# Design review: a helical minibinder against fish thrombopoietin

The site on thrombopoietin from the fish group Percomorphaceae posed a problem of mixed chemistry. A leucine-rich helix at the start of the chain led into a loop where tryptophan lay among acidic residues, and neighbouring helices set arginines beside nonpolar patches. A binder had to cover greasy surface without stranding charged groups away from water.

Target sequence: MALSRLLLLCMVASEVWDAETKPIDFVCNRAARRAMNVVAELESALSECSGLMTLSSPIQLPCPELHIASWESKSHQEQRGDIVASLKLLIEGVKVLKVLNLPTCGSSLLQRLEHNISNYMLIVTHLQLSGPVVSPSLSCVPRFTNSASTFLLKYNQLLIGKLERFMINLEDRCTAQ

The starting design was a minibinder of 70 residues in three helices: SPLEDAKDMIRFAQFLVKKAMKAYSDDEEKNKLFKEIKEFLKDLLENGSEEEALEFKDQFPQVIIIRILQ

Predicted structure:
Amino acid sequence: MALSRLLLLCMVASEVWDAETKPIDFVCNRAARRAMNVVAELESALSECSGLMTLSSPIQLPCPELHIASWESKSHQEQRGDIVASLKLLIEGVKVLKVLNLPTCGSSLLQRLEHNISNYMLIVTHLQLSGPVVSPSLSCVPRFTNSASTFLLKYNQLLIGKLERFMINLEDRCTAQ
Amino acid sequence: SPLEDAKDMIRFAQFLVKKAMKAYSDDEEKNKLFKEIKEFLKDLLENGSEEEALEFKDQFPQVIIIRILQ
Repeated sequence: MALSRLLLLCMVASEVWDAETKPIDFVCNRAARRAMNVVAELESALSECSGLMTLSSPIQLPCPELHIASWESKSHQEQRGDIVASLKLLIEGVKVLKVLNLPTCGSSLLQRLEHNISNYMLIVTHLQLSGPVVSPSLSCVPRFTNSASTFLLKYNQLLIGKLERFMINLEDRCTAQ
Repeated sequence: SPLEDAKDMIRFAQFLVKKAMKAYSDDEEKNKLFKEIKEFLKDLLENGSEEEALEFKDQFPQVIIIRILQ
């Protein structure tokens, strides 16, 4: 088995890859986008950790609900600002979940969740978009939840809604052929 | 399925390596490194266990997405 050697080689090669690998390559690969959404896997695995489903401290939710007419009237920079603000709240929420998970049942799963959210953040923030930069801002007054399952539901809603629509709208930049 | 997603992530990595090898075709040292990665990805896709493929899916986005950064 050579997986750890492969990962080491990829880490050594990473300085070379950044010159030719761009965030748009992820946008243009629908199979990679589907594969990166691990919410269903994590929700299933975390449901086996009985202490996580009702939280002793509330966590703040993003505003993932997609209203097509309103969303499509926004510039790509405005759409990015909304998504980034939502991802920031989700990252802070996972940090709360990690603190509340003192029994270690789900600690590796929560680490994987945090990495997953952070990876989307890195892709979105590094996409080159035309037009004036828009500061991240939420489209709603954020609400709180004591339910880890509600947190994961809102995360998935963001991924399959606003984020997926945003990436689909950028596909005209892909080299079709 | 998680296994099919893992294979799709391996195929995405193969695409990225091909792109890098083309861009650095004149750089012998970089191409040697990418050839090693290419052969490991081929072996992982063709002969890798389900556990190995799933571990790749879990860890590859960290390696590559961090490096998509400029």

Every structure and every effect on binding described here was computed by a predictive model, and none was measured. Each variant was made from the running best, which at first was the starting design.

## The target's first helix

Given p.Gln59Phe and p.Val63Asn, the variant was expected to far surpass the starting design in binding the target. In binder helix 3, Gln59 had touched only target Leu7, whereas Phe59 covered target Leu7, Cys10 and Met11. Binder position 63 moved from target Cys10 to Met11, and binder Tyr24 and Lys30 gained polar bonds to target Asp18. An aromatic ring plausibly suited this nonpolar stretch better than an amide, although neither substitution was tested alone. Both were carried forward.

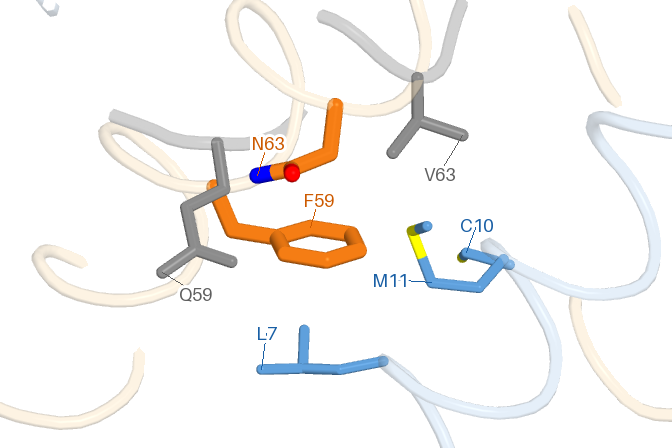
Binder substitutions p.Gln59Phe and p.Val63Asn beside target Leu7, Cys10 and Met11, with old side chains in gray, new ones in orange and target residues in blue. These views use one predicted model apiece and draw its polar contacts as dashes; only those that persist from model to model count as bonds in the text.

## The acidic loop and neighbouring helices

The short version for p.Phe12Met and p.Glu52Lys: much worse predicted binding. In binder helix 1, Phe12 had rested against target Asp25, Phe26, Asn29 and Ala32, while Glu52 in helix 3 had met target Met1 and Leu3. The variant could not be placed reliably on the target, so its contacts were unknown. Losing the broad ring, reversing the charge or both may have been responsible. The pair was dropped.

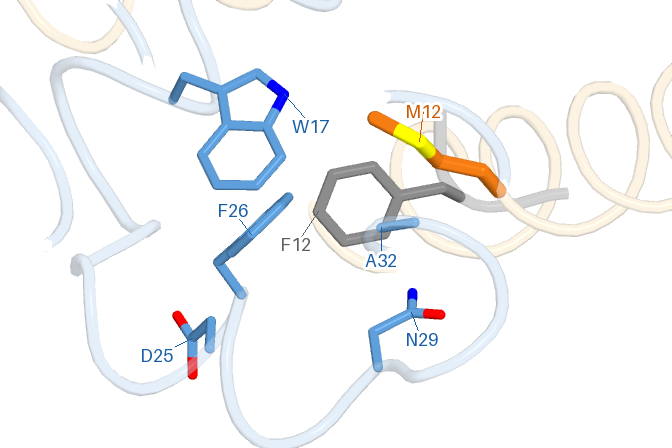
Binder substitution p.Phe12Met with target Asp25, Phe26, Asn29 and Ala32.

Computationally, the binder carrying p.Gln62Lys and p.Leu69Phe bound very unfavorably compared with the running best. In binder helix 3, Lys62 stayed against target His115 but lost glutamine's hydrogen bond to it and the contact with target Arg112. Binder Phe69 kept target Leu122 and exchanged Ile123 for Lys22 and Pro23. The binder's polar bonds to target Asp18 also disappeared. A positive charge near target Arg112 may have been unwelcome, and neither substitution was kept.

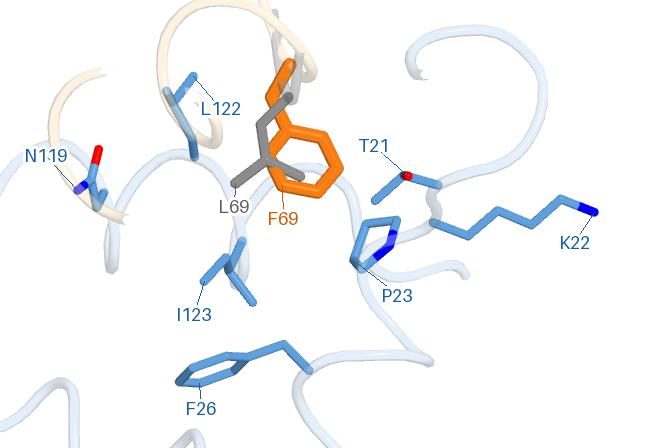
Binder substitution p.Leu69Phe among target Lys22, Pro23, Leu122 and Ile123.

As for p.Asp8Glu and p.Leu16Glu, the binder ended up with far weaker predicted binding. In binder helix 1, Asp8 had touched target Ala31, and Leu16 had lain against target Trp17 and Thr21. No dependable arrangement of the new complex emerged. The first substitution only lengthened an acid, so the likelier liability was the second, which put a negative charge beside an already acidic loop. The running best stood.

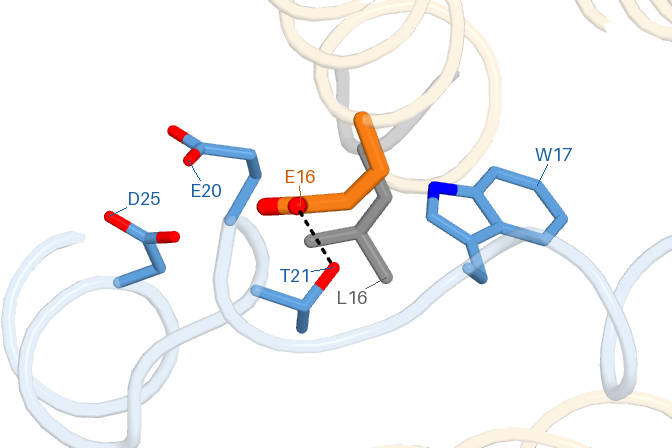
Binder substitution p.Leu16Glu near target Trp17, Glu20, Thr21 and Asp25.

## Nonpolar surfaces across the site

Given p.Phe40Met and p.Ile65Phe, the variant was expected to surpass the running best in binding the target. In binder helix 2, Met40 retained target Ala2, Arg5 and Leu6 but let go of Leu9. In binder helix 3, Ile65 had only grazed target Asn119, whereas Phe65 lay against it and reached target Phe26 and Met36. Filling that largely nonpolar space seemed the likeliest benefit, though methionine may have contributed. Both substitutions were carried forward, despite a lost salt bridge between binder Lys30 and target Asp18.

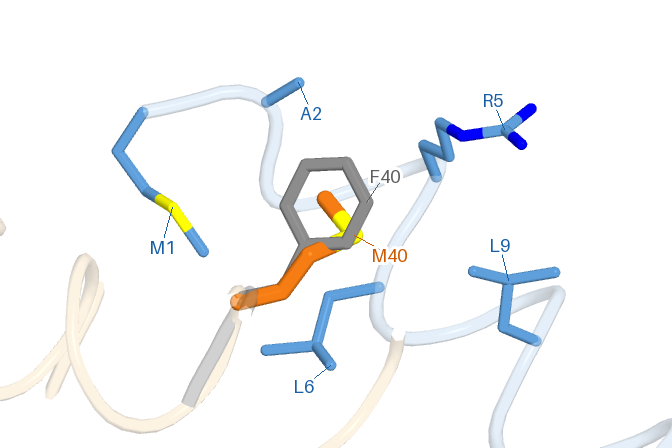
Binder substitution p.Phe40Met alongside target Ala2, Arg5, Leu6 and Leu9.

The short version for p.Leu16Trp and p.Phe56Tyr: a large predicted loss of binding. Binder Trp16 kept target Thr21 and traded Asp25 for Trp17, while binder Tyr56 added target Leu7 to the existing contact with Leu6. Binder Leu69 lost target Lys22. These modest changes did not explain the size of the decline, and the pair was discarded. Together with the glutamate variant, the result suggested that binder position 16 might prefer a medium-sized nonpolar side chain.

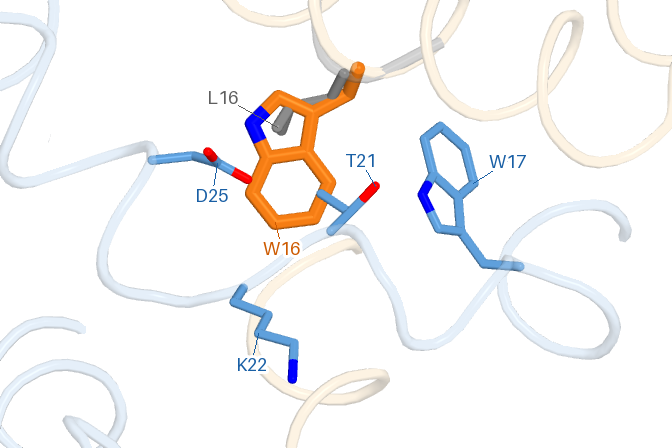
Binder substitution p.Leu16Trp with target Trp17, Thr21, Lys22 and Asp25.

## Around target Asp18 and Asn119

Computationally, the binder carrying p.Tyr24Asn and p.Gln62Leu bound far less favorably than the running best. In binder helix 1, Tyr24 had hydrogen-bonded to the backbone of target Val16 and Asp18, but the shorter Asn24 scarcely reached Asp18. Binder Leu62 left target His115 for Met36, Asn119 and Ile123, and binder Leu44 and Glu52 lost contacts with the target's first helix. The new nonpolar packing apparently did not make up for these losses, and neither substitution was retained.

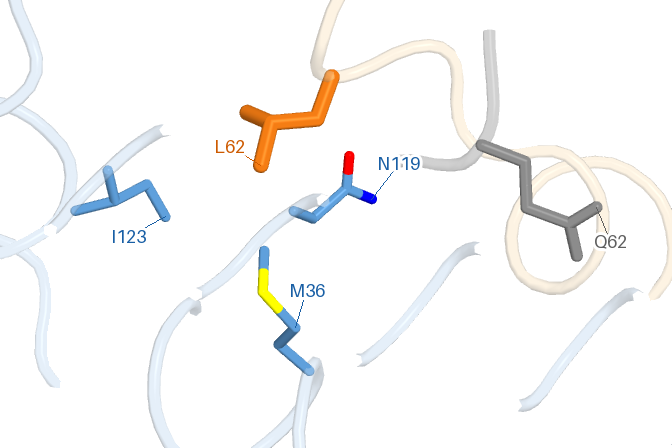
Binder substitution p.Gln62Leu near target Met36, Asn119 and Ile123, with the old binder superimposed on the new pose.

As for p.Asp5Asn and p.Ala20Lys, the binder ended up binding much worse in the prediction. In binder helix 1, Asn5 kept target Ala35 but lost the salt bridge to Arg34. Binder Ala20 had sat against target Trp17, whereas Lys20 touched target Val16, paired with Asp18 and hydrogen-bonded to Thr21. The binder shifted, and its Tyr24 lost its hydrogen bonds to the target backbone. The long lysine may have won its polar contacts at the expense of the surrounding fit. The pair was set aside.

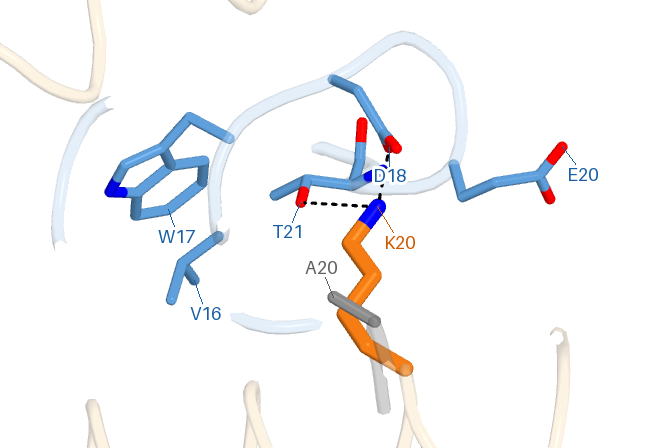
Binder substitution p.Ala20Lys beside target Val16, Trp17, Asp18 and Thr21.

Given p.Ile66Pro and p.Arg67Lys, the variant was expected to outdo the running best in binding the target. Near the end of binder helix 3, Ile66 had leaned on target Leu122, while Pro66 only brushed it and Asn119. Binder Lys67 preserved the salt bridge to target Glu15 and the contact with Ser14, without arginine's hydrogen bond. Binder Lys30 regained its salt bridge to target Asp18. The local contacts did not explain the gain. Both substitutions were carried forward.

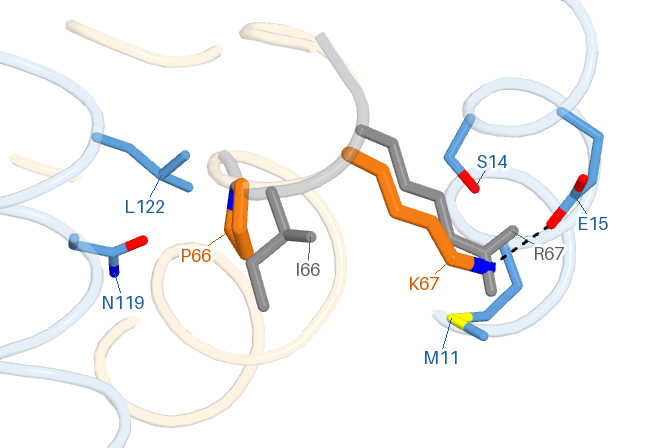
Binder substitutions p.Arg67Lys and p.Ile66Pro with target Ser14, Glu15, Asn119 and Leu122.

## The target face from Leu9 to Trp17

The short version for p.Val17Ala and p.Leu33Ala: worse binding was expected. Binder Ala17 still touched target Trp17, as valine had. In binder helix 2, Leu33 had covered target Leu9, Val12 and Ala13, but Ala33 made no lasting contact. Binder Tyr24 and Lys30 also lost their polar bonds around target Val16 and Asp18. Alanine was probably too short to cover this nonpolar face, and the running best was unchanged.

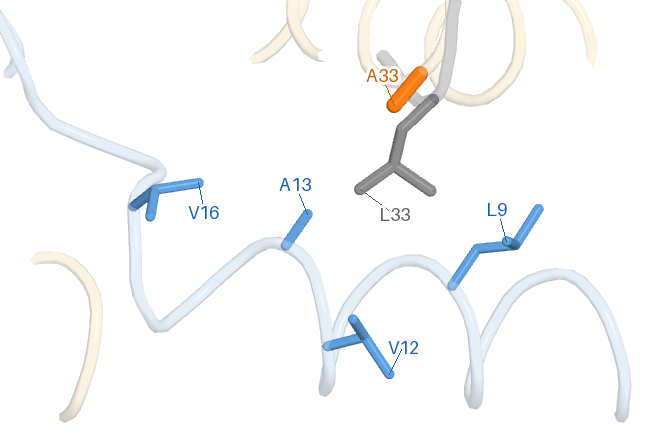
Binder substitution p.Leu33Ala facing target Leu9, Val12, Ala13 and Val16.

## Target Arg112 and Arg34

Computationally, the binder carrying p.Asp58Glu and p.Gln70Leu bound much less favorably than the running best. Binder Asp58 had formed a salt bridge with target Arg112 despite lying near target Glu41, whereas Glu58 hardly met the arginine. At the binder's tail, Leu70 lost glutamine's contact with target Leu122. The polar bonds from binder Tyr24 and Lys30 were lost again. The acid's length may have mattered as well as its charge. Neither substitution was kept.

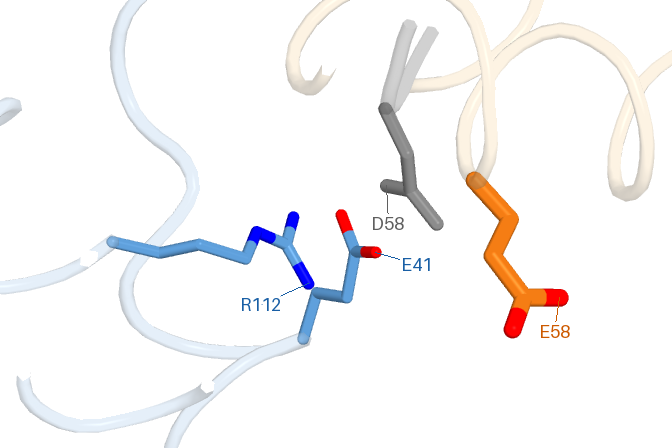
Binder substitution p.Asp58Glu with target Glu41 and Arg112.

As for p.Asp5Ser and p.Asp43Glu, the binder was predicted to bind about as well as before. Binder Ser5 only skimmed target Ala35, and the salt bridges from binder positions 5 and 8 to target Arg34 disappeared. In binder helix 2, Glu43 maintained the contact with target Met1. Those bridges therefore looked dispensable, which pointed to p.Ala20Lys as the likelier cause of the earlier decline with p.Asp5Asn. The variant was not adopted.

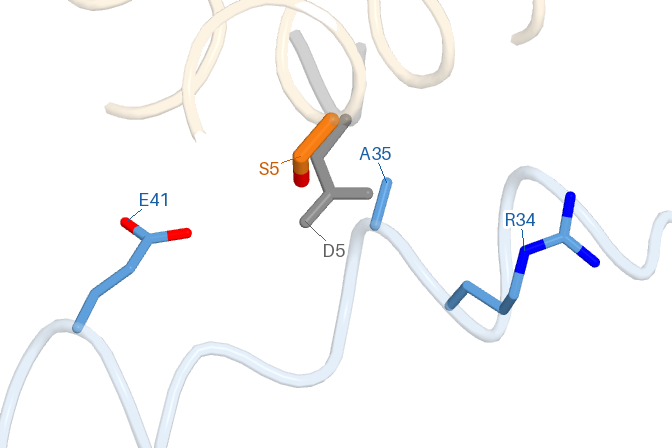
Binder substitution p.Asp5Ser near target Arg34, Ala35 and Glu41.

## Either side of target Trp17

Given p.Phe15Leu and p.Leu33Glu, the variant was expected to fall far short of the running best in binding the target. Binder Leu15 lost the ring's contact with target Asp25 and only grazed Asn29. Binder Glu33 abandoned target Leu9, Val12 and Ala13 for Val16, and binder Glu36 lost its salt bridge to target Arg5. As with alanine, binder position 33 no longer covered its nonpolar patch, where a carboxylate would presumably be costly to bury. The pair was dropped.

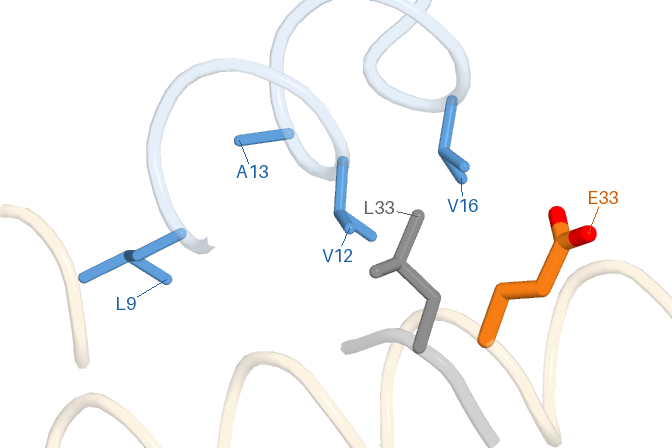
Binder substitution p.Leu33Glu alongside target Leu9, Val12, Ala13 and Val16.

The short version for p.Lys30Phe and p.Ile64Trp: far weaker predicted binding. Binder Phe30 still touched target Val16 but could reproduce neither lysine's hydrogen bond to that residue's backbone nor its salt bridge to target Asp18. Binder Ile64 had nestled among target Cys10, Met11, Ser14 and Trp17. Of these, Trp64 kept only Trp17, adding a hydrogen bond to target Thr21. Lost polar bonds and excess bulk were both plausible causes, and the running best stood.

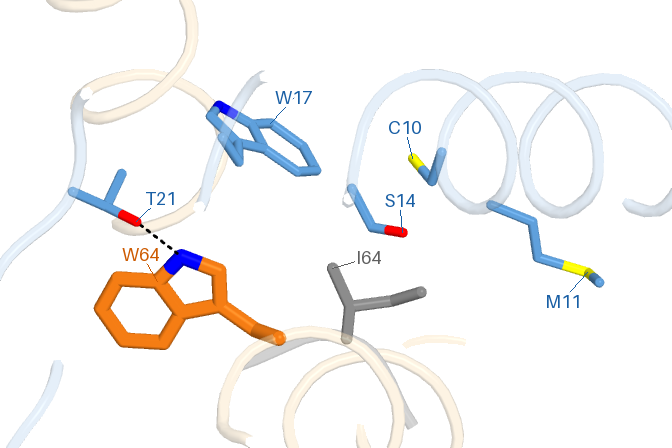
Binder substitution p.Ile64Trp among target Cys10, Met11, Ser14, Trp17 and Thr21.

## The patch at target Pro23 and Leu122

Computationally, the binder carrying p.Pro66Leu and p.Leu69Val bound comparably to the running best. Binder Leu66 made fuller contact with target Asn119 and Leu122 than proline had, while binder Val69 kept target Thr21, Lys22 and Pro23 but lost Leu122. The gain may have offset this loss and others elsewhere, or both positions may have been tolerant. The substitutions were not carried forward.

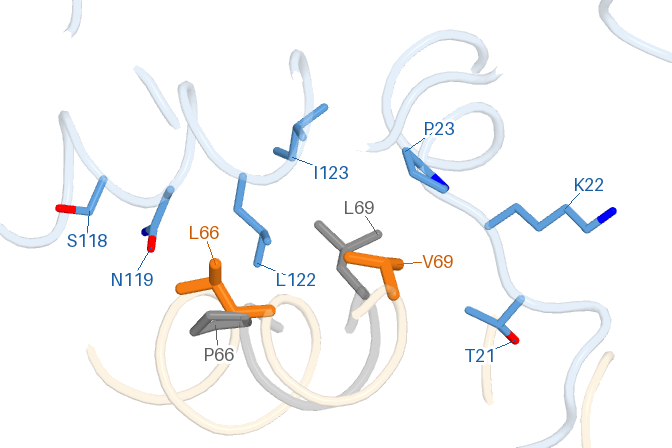
Binder substitutions p.Leu69Val and p.Pro66Leu with target Thr21, Lys22, Pro23, Asn119 and Leu122.

## The interface as a whole

The best design overall carried p.Phe40Met, p.Gln59Phe, p.Val63Asn, p.Ile65Phe, p.Ile66Pro and p.Arg67Lys. It was predicted to bind far better than the starting design, and its interface was modelled with confidence.

Final sequence: SPLEDAKDMIRFAQFLVKKAMKAYSDDEEKNKLFKEIKEMLKDLLENGSEEEALEFKDFFPQNIFPKILQ

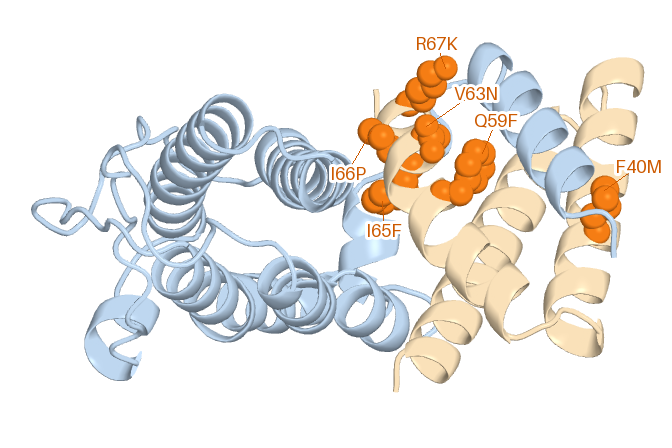
The whole final complex, with the target in pale blue, the binder in pale orange and side chains that differ from the start as orange spheres.

Because substitutions came in pairs, preferences at single positions remained inferences. The predictions favored well-fitted nonpolar cover: binder Phe59 over target Leu7, Cys10 and Met11, and binder Phe65 against target Phe26, Met36 and Ile123. They also favored keeping the binder's aromatic Phe12 near target Phe26, and its medium-sized Leu16, Leu33 and Ile64 along the target's first helix and loop.

Among polar residues, the predictions favored binder Tyr24 and Lys30 for bonding around target Asp18, the short acid Asp58 opposite target Arg112, and neutral Gln62 beside target His115. Binder positions 5, 43 and 66 appeared more forgiving, and position 69 accepted valine when position 66 was leucine.

The binder changes to avoid, on these predictions, were charges at positions 16, 33 and 62, large aromatics at 16, 64 and 69, a long side chain at 20, and shortened ones at 24 and 33. New hydrogen bonds or salt bridges brought no net predicted benefit in the variants where they displaced the existing fit around target Trp17.